# Fitting a minibinder to a clostridial phosphoesterase, one swap at a time

The surface this binder covers, on a phosphoesterase from Clostridia, takes in the edge of a β-sheet, a neighboring helix and the loops around them. It mixes hydrophobic side chains, charged groups and exposed backbone. The binder, 76 residues long, meets it with one strand and one helix.

Target sequence: MKIGVISDTHRMTRFIDKAIPYLKECDLIIHAGDNVIDSKYIHKMTEVGMMAVRGNCDFEDIEDELEFDIEGKNIFLCHGDKYGVKYNLYQLEKKAREVNADIVVFGHTHTPLVKEKDNILYLNPGSISIPRGVDYRSFIILDINDGKVSINEIRV

Starting binder sequence: MEVVEGRDPNERPLLRSRRRIRGRNVTIIVGRIERSPDFSDYIVALDVDGVKRRFKLDTLKEAVFFARLLTRYLRQ

Co-folded model of the target and the binder:
């Protein structure tokens, strides 16, 4: 499966549009919050199925975290604010172990991250709209096939 | 898309989501049935509190889209 991973889009469709050509080629798109309404826009533009969680700037009545599996990989999706990810990853890593995650997708920091720790892959796509700590706009294209995970960080 | 019954023994799960929606336990599985090296069928299996339905789709993109559409419908 080819998965688009995007977060912290903050209603800035001008910048979201830069991701659309990549995202429309995906089988699934994951949005880690801020803002959930951008998932409706991305779906409209791509016709690709979306999974989204509520961020700290969202008011929609949806889950603030999700657990699901893709091709035998257990995925934990959250925004990250609940786990204090702007300070460190300690609480998020604790949660990841509790839910037996293979992959954790989060946002909130607007700073891209690809990190493996204790056989858990931590992914933050950064922000296509308001990047922080880097001079580029970003999202991730994730490929999960027969238990193999491939990560492509896209800079726009 | 067609409604189908019974699980194919060659069906392999690709995506599984378990959620509680409006007080119901909802499981949605997108599966693949490889018919040949160049051709697969795709299944969306829906389980709502033990009541099962199955749908066959022609492509993975259609199956994933339909699975997400079912989730949205069940929230209404």
């Amino acid at each position: 499966m080819k998965i688009g991973v995007i977060s912290d889009t903050h209603r800035m469709t001008r910048f979201i549009d830069k991701a659309i050509p990549y995202l429309k080629e995906c089988d699934l798109i994951i949005h880690a919050g801020d803002n959930v309404i951008d998932s409706k826009y991305i779906h409209k533009m791509t016709e690709v199925g979306m999974m989204a969680v509520r961020g700290n700037c969202d008011f929609e009545d949806i889950e603030d975290e999700l657990e699901f599996d893709i091709e035998g990989k257990n995925i934990f999706l959250c925004h990250g604010d609940k786990y204090g990810v702007k300070y460190n990853l300690y609480q998020l890593e604790k949660k990841a172990r509790e839910v037996n995650a293979d992959i954790v997708v989060f946002g909130h920091t607007h700073t891209p991250l690809v990190k493996e720790k204790d056989n858990i892959l931590y992914l933050n796509p950064g922000s296509i709209s308001i990047p922080r700590g880097v001079d580029y706009r970003s999202f991730i294209i994730l490929d999960i096939n027969d238990g193999k995970v491939s990560i492509n960080e896209i800079r726009v | 898309m067609e409604v189908v019954e019974g699980r194919d023994p060659n069906e392999r799960p690709l995506l599984r989501s378990r959620r509680r929606i409006r007080g119901r336990n909802v499981t949605i599985i997108v599966g693949r049935i490889e018919r040949s090296p160049d051709f697969s069928d795709y299944i969306v299996a829906l389980d709502v509190d033990g009541v099962k339905r199955r749908f066959k789709l022609d492509t993975l993109k259609e199956a994933v889209f339909f699975a997400r559409l079912l989730t949205r419908y069940l929230r209404q």

The binder's strand pairs with the target's sheet through backbone hydrogen bonds, from Leu14 to target Glu71 and from Arg16 to target Asp69. The binder's helix lies alongside, touching target residues that include Asp27, Leu28, His43 and Gly49. All structures and binding outcomes here are computed, not measured.

## Round 1: Arg75→Asn

The predicted outcome of Arg75→Asn is no real change in binding. Arg75, near the end of the binder's helix, forms a salt bridge with target Glu63, while the shorter, neutral asparagine has no lasting contact. That bridge seems to add little. The starting design remains the best so far.

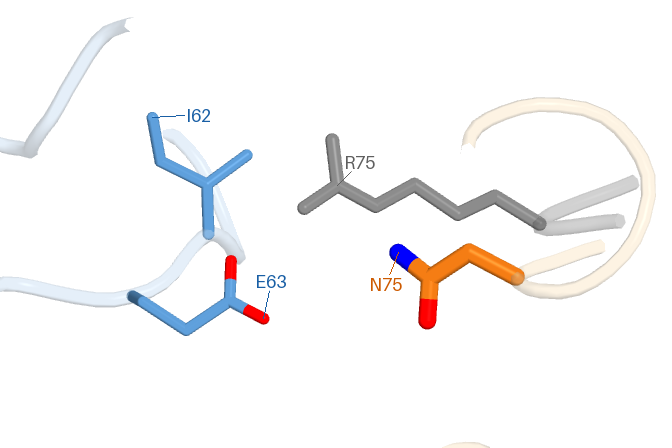
Arg75→Asn near target Ile62 and Glu63, with the old side chain in gray, the new one in orange and target residues in blue. Each close-up shows one of several predicted models, with close polar atoms joined by dashes; the text follows the consensus of the predictions, so the two can differ.

## Round 2: Lys61→Asp

With Lys61→Asp installed, the design is expected to be a weaker binder. Lys61, on the binder's helix, rests against target Val48 and hydrogen bonds to the backbone of target Lys24. The aspartate variant cannot be placed reliably on the target. Aspartate probably lacks both the reach and the hydrogen bond donor that suit this spot, and lysine stays.

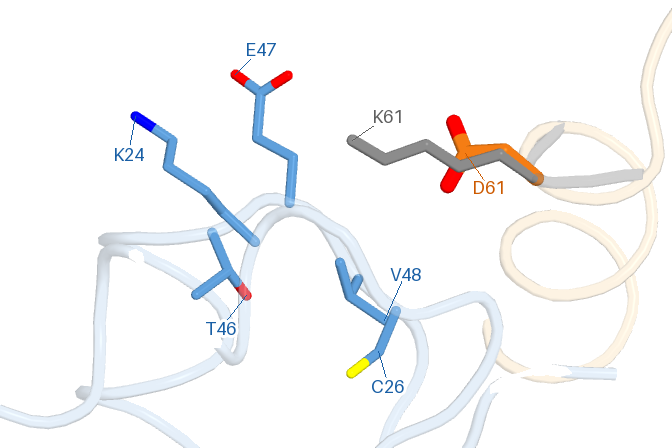
Lys61→Asp laid onto the earlier design's pose, near target Lys24, Glu47 and Val48.

## Round 3: Val64→Tyr

The modelled interface for Val64→Tyr is likely worse than that of the best design so far. Val64 points from the binder's helix onto target Leu28, a compact hydrophobic pairing. With tyrosine, no dependable binding pose emerges, perhaps because the ring is too large for the space. Valine is kept.

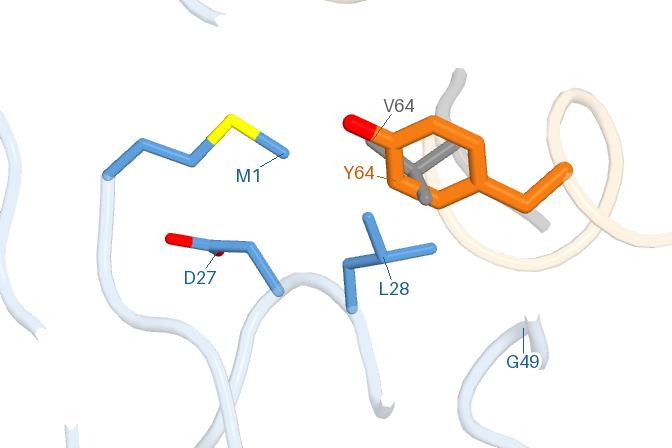
Val64→Tyr with target Met1, Asp27, Leu28 and Gly49.

## Round 4: Lys61→His

The computed result of Lys61→His is a loss of binding. Where lysine reaches target Val48 and the Lys24 backbone, histidine leaves the binder's placement uncertain. Histidine is not acidic, so the earlier aspartate result is probably about more than negative charge. Neither residue offers the long, flexible, positively tipped chain of lysine, which stays.

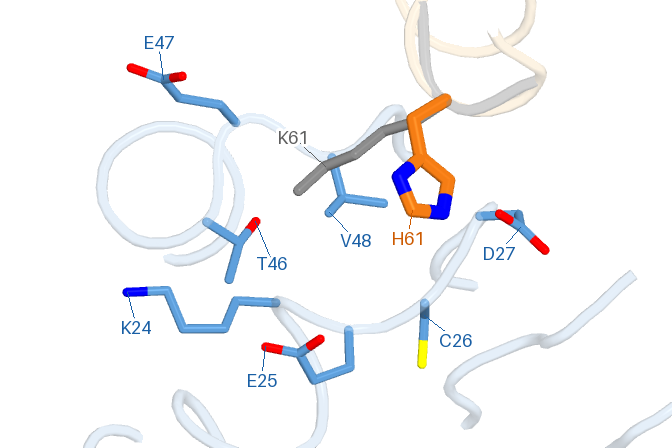
Lys61→His overlaid on the earlier design's pose, near target Lys24, Asp27, Glu47 and Val48.

## Round 5: Leu15→Ile

With Leu15→Ile in place, the binder is predicted to perform about equally well. Leu15, on the binder's strand, leans on target Ile70, whereas isoleucine leans on target Met1. Elsewhere, binder Arg75 picks up target Ile62 and binder Arg68 lets go of target Met51. A hydrophobic residue of the same size appears to trade contacts evenly, and leucine is retained.

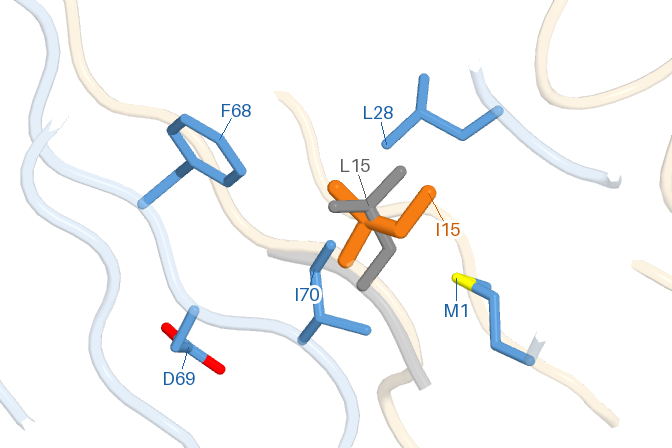
Leu15→Ile among target Met1, Leu28, Phe68 and Ile70.

## Round 6: Arg75→Asp

For Arg75→Asp, the predicted interface is about as good as that of the best design so far. The salt bridge to target Glu63 disappears again, and aspartate finds no stable partner. Even reversing the charge makes little difference, which suggests that this position is peripheral. The swap is not carried forward.

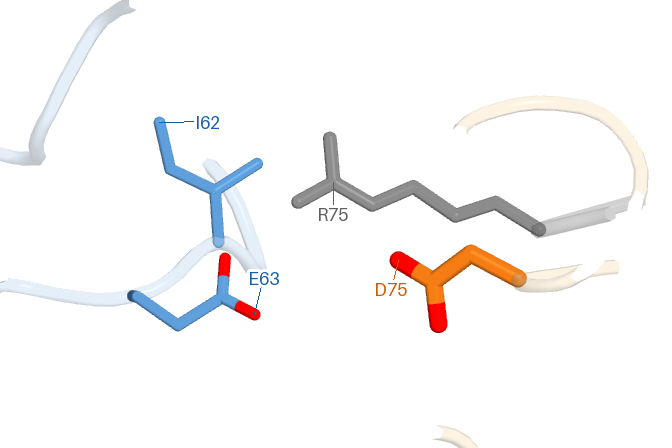
Arg75→Asp beside target Ile62 and Glu63.

## Round 7: Leu14→Tyr

The expected outcome of Leu14→Tyr is weaker binding. Binder Leu14 both lies against target Glu71 and shares a backbone hydrogen bond with it. The tyrosine variant has no trustworthy pose. Tyrosine has the same backbone groups, so one possibility is that its bulkier side chain disturbs the strand pairing. Leucine stays.

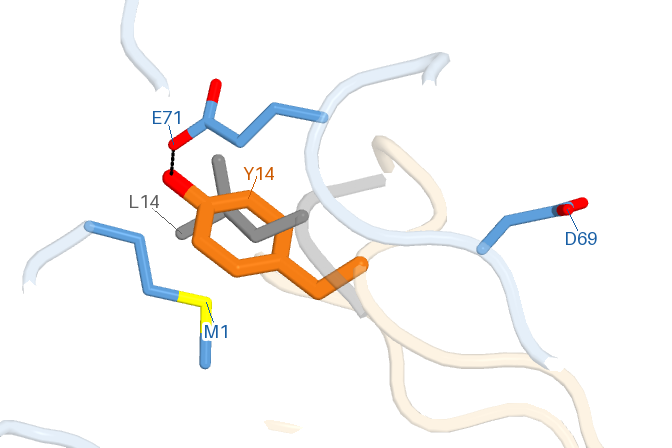
Leu14→Tyr with target Met1, Asp69 and Glu71.

## Round 8: Arg72→Glu

With Arg72→Glu installed, the design is predicted to be a better binder. Arg72, on the binder's helix, only grazes target His43, and glutamate makes no persistent contact. Binder Arg75 gains packing against target Ile62, while binder Lys61 loses its bond to the target Lys24 backbone and binder Arg68 loses target Met51.

These contacts do not explain the gain. A negative charge may simply suit this part of the surface better than a positive one. Glu72 is carried forward in the new best design so far.

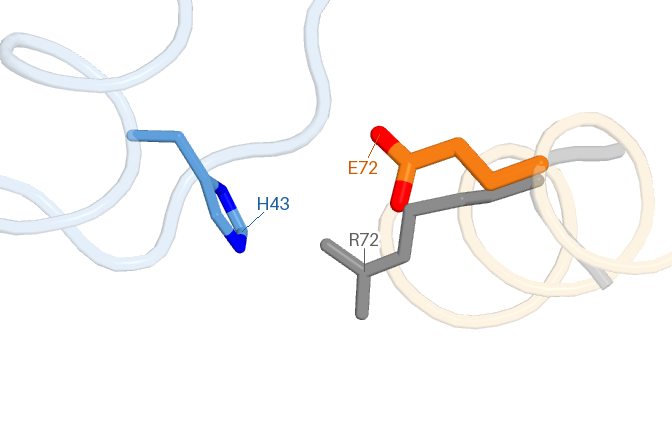
Arg72→Glu near target His43.

## Round 9: Val64→Ala

The computed interface for Val64→Ala is likely poorer than that of the best design so far. Binder Val64 now sits against target Leu28 and Gly49, but alanine only brushes target Asp27 and Gly49. Removing two methyl groups probably leaves the space underfilled, so valine stays.

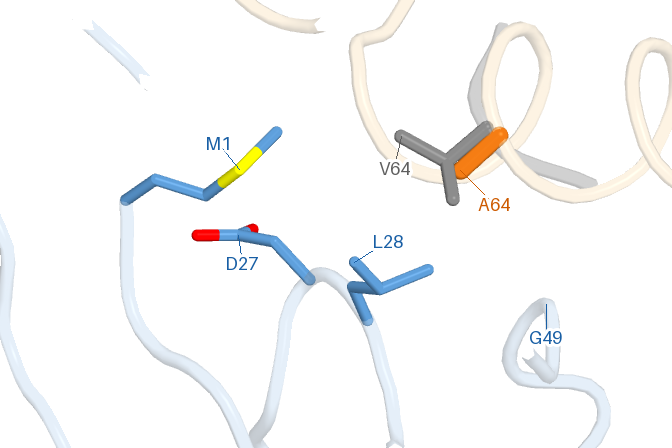
Val64→Ala facing target Met1, Asp27, Leu28 and Gly49.

## Round 10: Lys61→Gln

The predicted effect of Lys61→Gln is a drop in binding. In this design, binder Lys61 lies along target Glu47 and Val48, and glutamine holds neither. Three more contacts go: binder Leu15, Arg19 and Arg75 lose target Ile70, Leu66 and Ile62, respectively. Lysine seems to help seat the binder even without its backbone hydrogen bond, and it is kept.

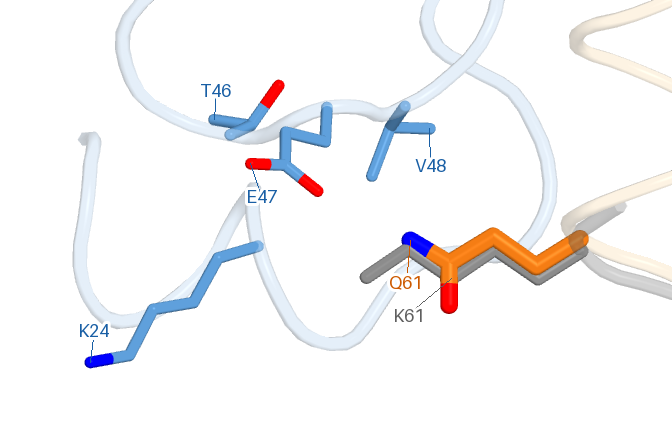
Lys61→Gln with target Lys24, Thr46, Glu47 and Val48.

## Round 11: Phe65→Glu

With Phe65→Glu in place, the design is expected to be a far better binder. Phe65, on the binder's helix, rests against target His43. Glutamate keeps that contact and adds a hydrogen bond to the histidine. Binder Arg68 also gains a hydrogen bond to His43 and packing against target Gly49, though binder Lys61 slips off target Val48.

A plausible reading is that this polar patch suits a polar side chain better than a large hydrophobic ring. Glu65 joins Glu72 in the best design so far.

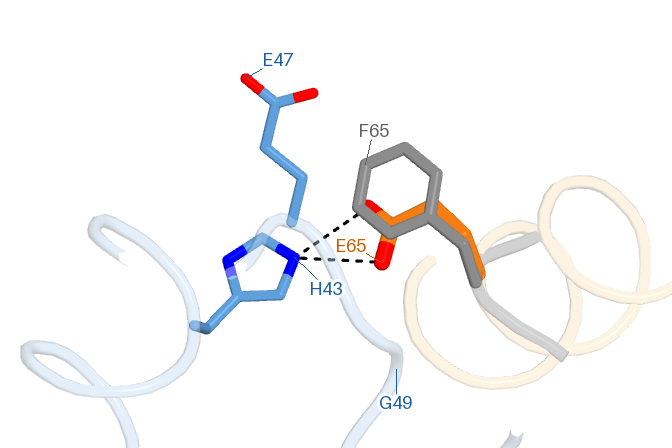
Phe65→Glu beside target His43, Glu47 and Gly49.

## Round 12: Leu15→Arg

The modelled interface for Leu15→Arg is far worse than that of the best design so far. Binder Leu15 nestles against target Leu28 and Ile70, and with arginine the complex has no reliable arrangement. Burying a charge among hydrophobic residues is usually costly, which would explain why isoleucine is tolerated here and arginine is not. Leucine remains.

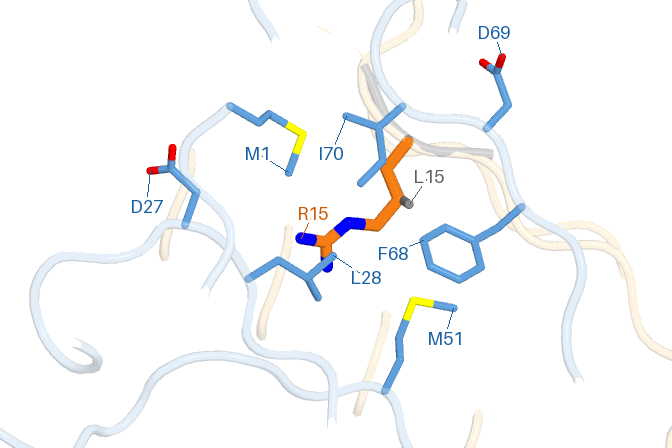
Leu15→Arg laid onto the earlier design's pose, among target Met1, Leu28, Met51 and Ile70.

## Round 13: Val64→Trp

The computed outcome of Val64→Trp is a large loss of binding. Tryptophan keeps valine's contacts with target Leu28 and Gly49, adds target Met1 and hydrogen bonds to the backbone of target Asp27. Farther along the binder's helix, however, Glu65 and Arg68 both lose their packing against target His43, and Arg68 loses its hydrogen bond there too.

The big ring may wedge the helix away from His43, so that extra local contacts cost more than they bring. Valine stays.

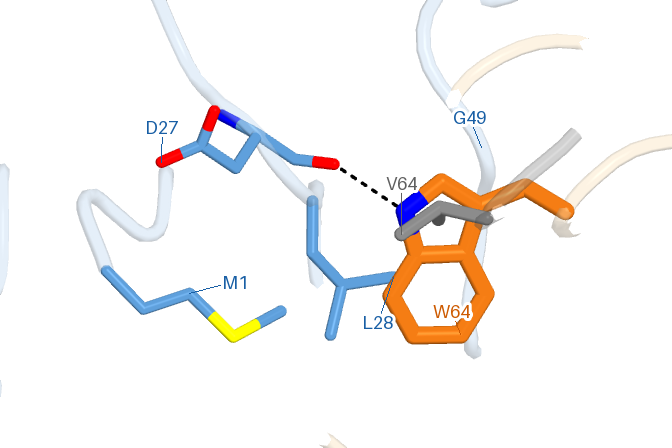
Val64→Trp with target Met1, Asp27, Leu28 and Gly49.

## Round 14: Arg68→Tyr

With Arg68→Tyr installed, the design is predicted to bind more strongly. Tyrosine gives up arginine's hydrogen bond to target His43, but keeps the packing against target His43 and Gly49 and extends it to Met50. Binder Leu60 gains target Met1, and binder Val64 loses Gly49. Binder Lys61 leaves target Glu47 and returns to Val48 and the Lys24 backbone.

Glycine has no side chain, so a flat ring may fit especially well over this stretch of the target. Tyr68 is carried forward with Glu65 and Glu72.

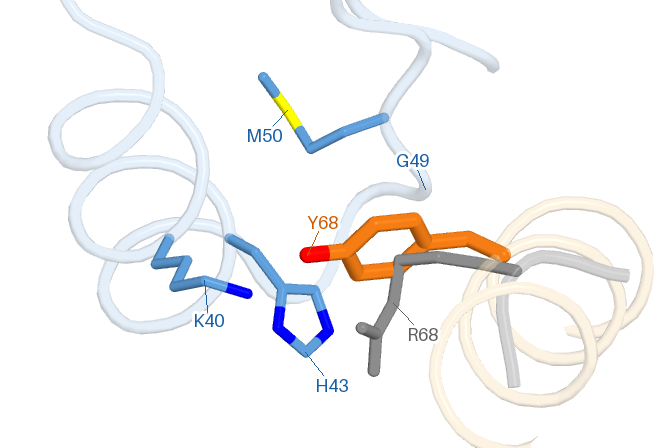
Arg68→Tyr with target Lys40, His43, Gly49 and Met50.

## Round 15: Arg18→His

For Arg18→His, the predicted interface is roughly level with that of the best design so far. At this position on the binder's strand, both side chains merely skim target Glu67, so there is apparently little to gain or lose. Arginine is kept.

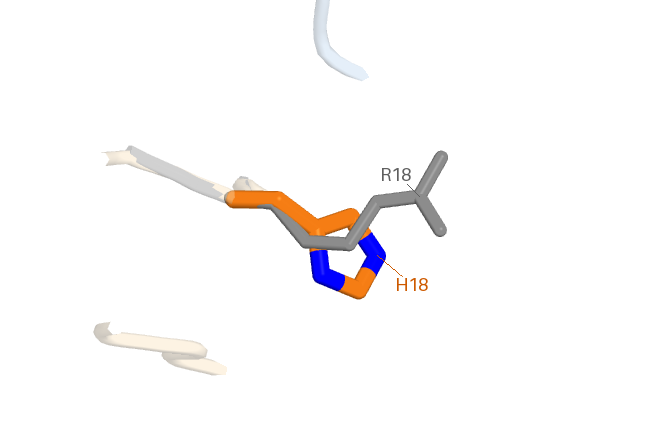
Arg18→His, with no target residue close enough to be drawn.

## Round 16: Tyr68→Lys

The expected result of Tyr68→Lys is much weaker binding. Lysine still touches target His43 and Gly49 but misses Met50. Binder Leu60 loses target Met1, binder Lys61 trades its bond to the target Lys24 backbone for contact with Glu47, and binder Val64 shifts from target Asp27 to Gly49.

This largely undoes the changes that come with tyrosine, suggesting that the ring seats the helix better than a flexible, positive chain does. Tyrosine stays.

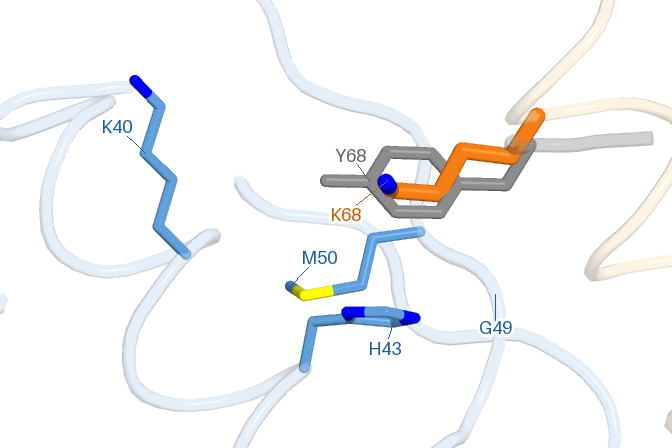
Tyr68→Lys with target Lys40, His43, Gly49 and Met50.

## Round 17: Glu65→Arg

With Glu65→Arg in place, the design is modelled as an equivalent binder. Arginine lies against target His43 and Glu47 as glutamate does, but lacks the hydrogen bond to His43. Neither that bond nor the negative charge looks essential in this design, so the gain in round 11 may owe much to removing phenylalanine. Glutamate is retained.

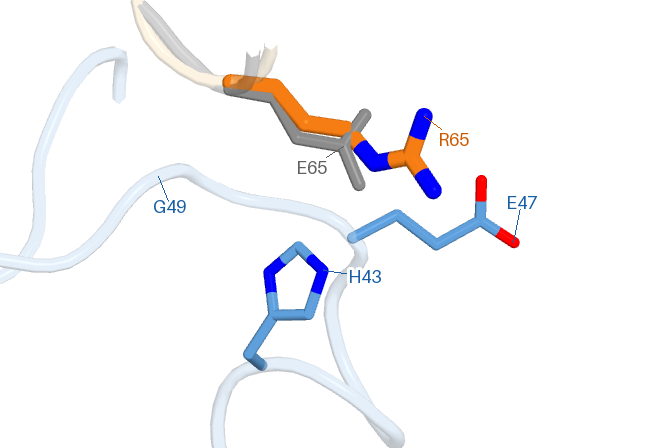
Glu65→Arg beside target His43, Glu47 and Gly49.

## Round 18: Leu60→Lys

The computed interface for Leu60→Lys is likely on a par with that of the best design so far. Leu60, on the binder's helix, touches target Met1 and Asp27. Lysine drops Met1 but adds a salt bridge to Asp27, while binder Leu15 loses target Ile70. The gains and losses appear to cancel, and leucine stays.

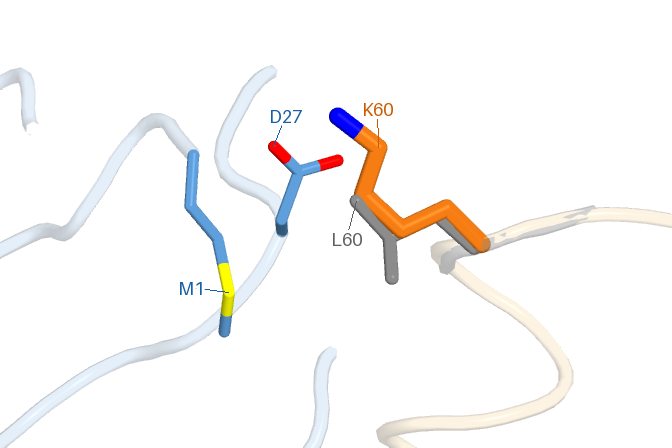
Leu60→Lys near target Met1 and Asp27.

## Round 19: Glu65→Asn

The predicted outcome of Glu65→Asn is essentially unchanged binding. Asparagine keeps the hydrogen bond to target His43 but not the packing against target His43 and Glu47, and binder Leu15 loses target Ile70. Acidic, basic and neutral residues all fare alike here, which points to a general preference for polarity. Glutamate remains.

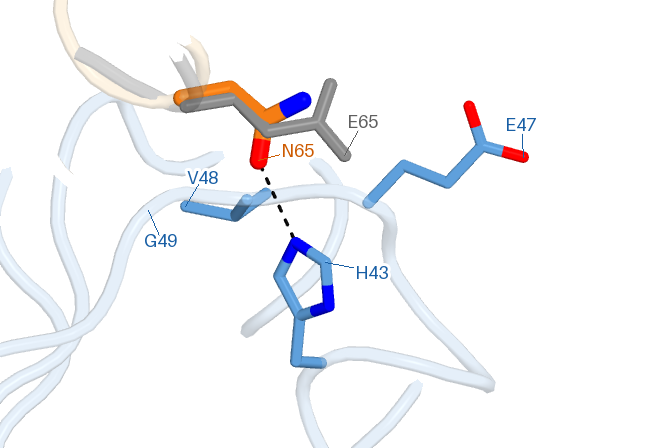
Glu65→Asn with target His43, Glu47, Val48 and Gly49.

## The best design overall

The best design carries Phe65→Glu + Arg68→Tyr + Arg72→Glu and is predicted to bind far better than the starting design.

Final binder sequence: MEVVEGRDPNERPLLRSRRRIRGRNVTIIVGRIERSPDFSDYIVALDVDGVKRRFKLDTLKEAVEFAYLLTEYLRQ

Its interface is modelled with confidence. The strand keeps its backbone pairing, and binder Arg19 forms a salt bridge with target Glu63 while resting on target Leu66. On the binder's helix, Glu65 and Tyr68 both meet target His43. Binder Glu72 now forms a salt bridge with target Lys40, a possible reason for its benefit, although that bridge is not seen in round 8.

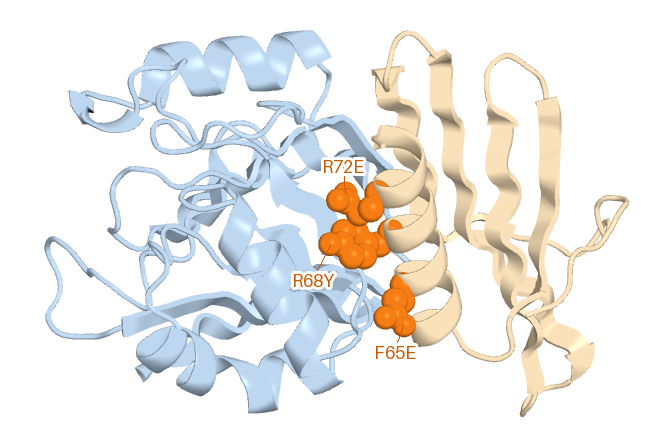
The whole final complex, with the target in pale blue, the binder in pale orange and the side chains that differ from the start as orange spheres.

## What this target wants from a binder

The predictions favor a strand that pairs with the target's backbone at Asp69 and Glu71, through binder positions 14 and 16. Leucine does better than tyrosine at 14. Position 15 faces hydrophobic target residues and suits leucine or isoleucine, while arginine there is heavily disfavored.

On the binder's helix, the predicted interface depends most on positions 61, 64, 65 and 68. Lysine at 61 outperforms aspartate, histidine and glutamine. Position 64 favors a compact hydrophobic residue, valine, against target Leu28. Position 65, beside target His43, accepts polar side chains of any charge, and 68 favors tyrosine's ring over arginine or lysine. Glutamate is also preferred to arginine at 72, near target Lys40, while binder positions 18, 60 and 75 tolerate the swaps tried.

The choices to avoid, by these predictions, are a buried charge at 15, extra bulk at 14, a shorter side chain without the positive charge at 61, anything much larger or smaller than valine at 64, and phenylalanine at 65.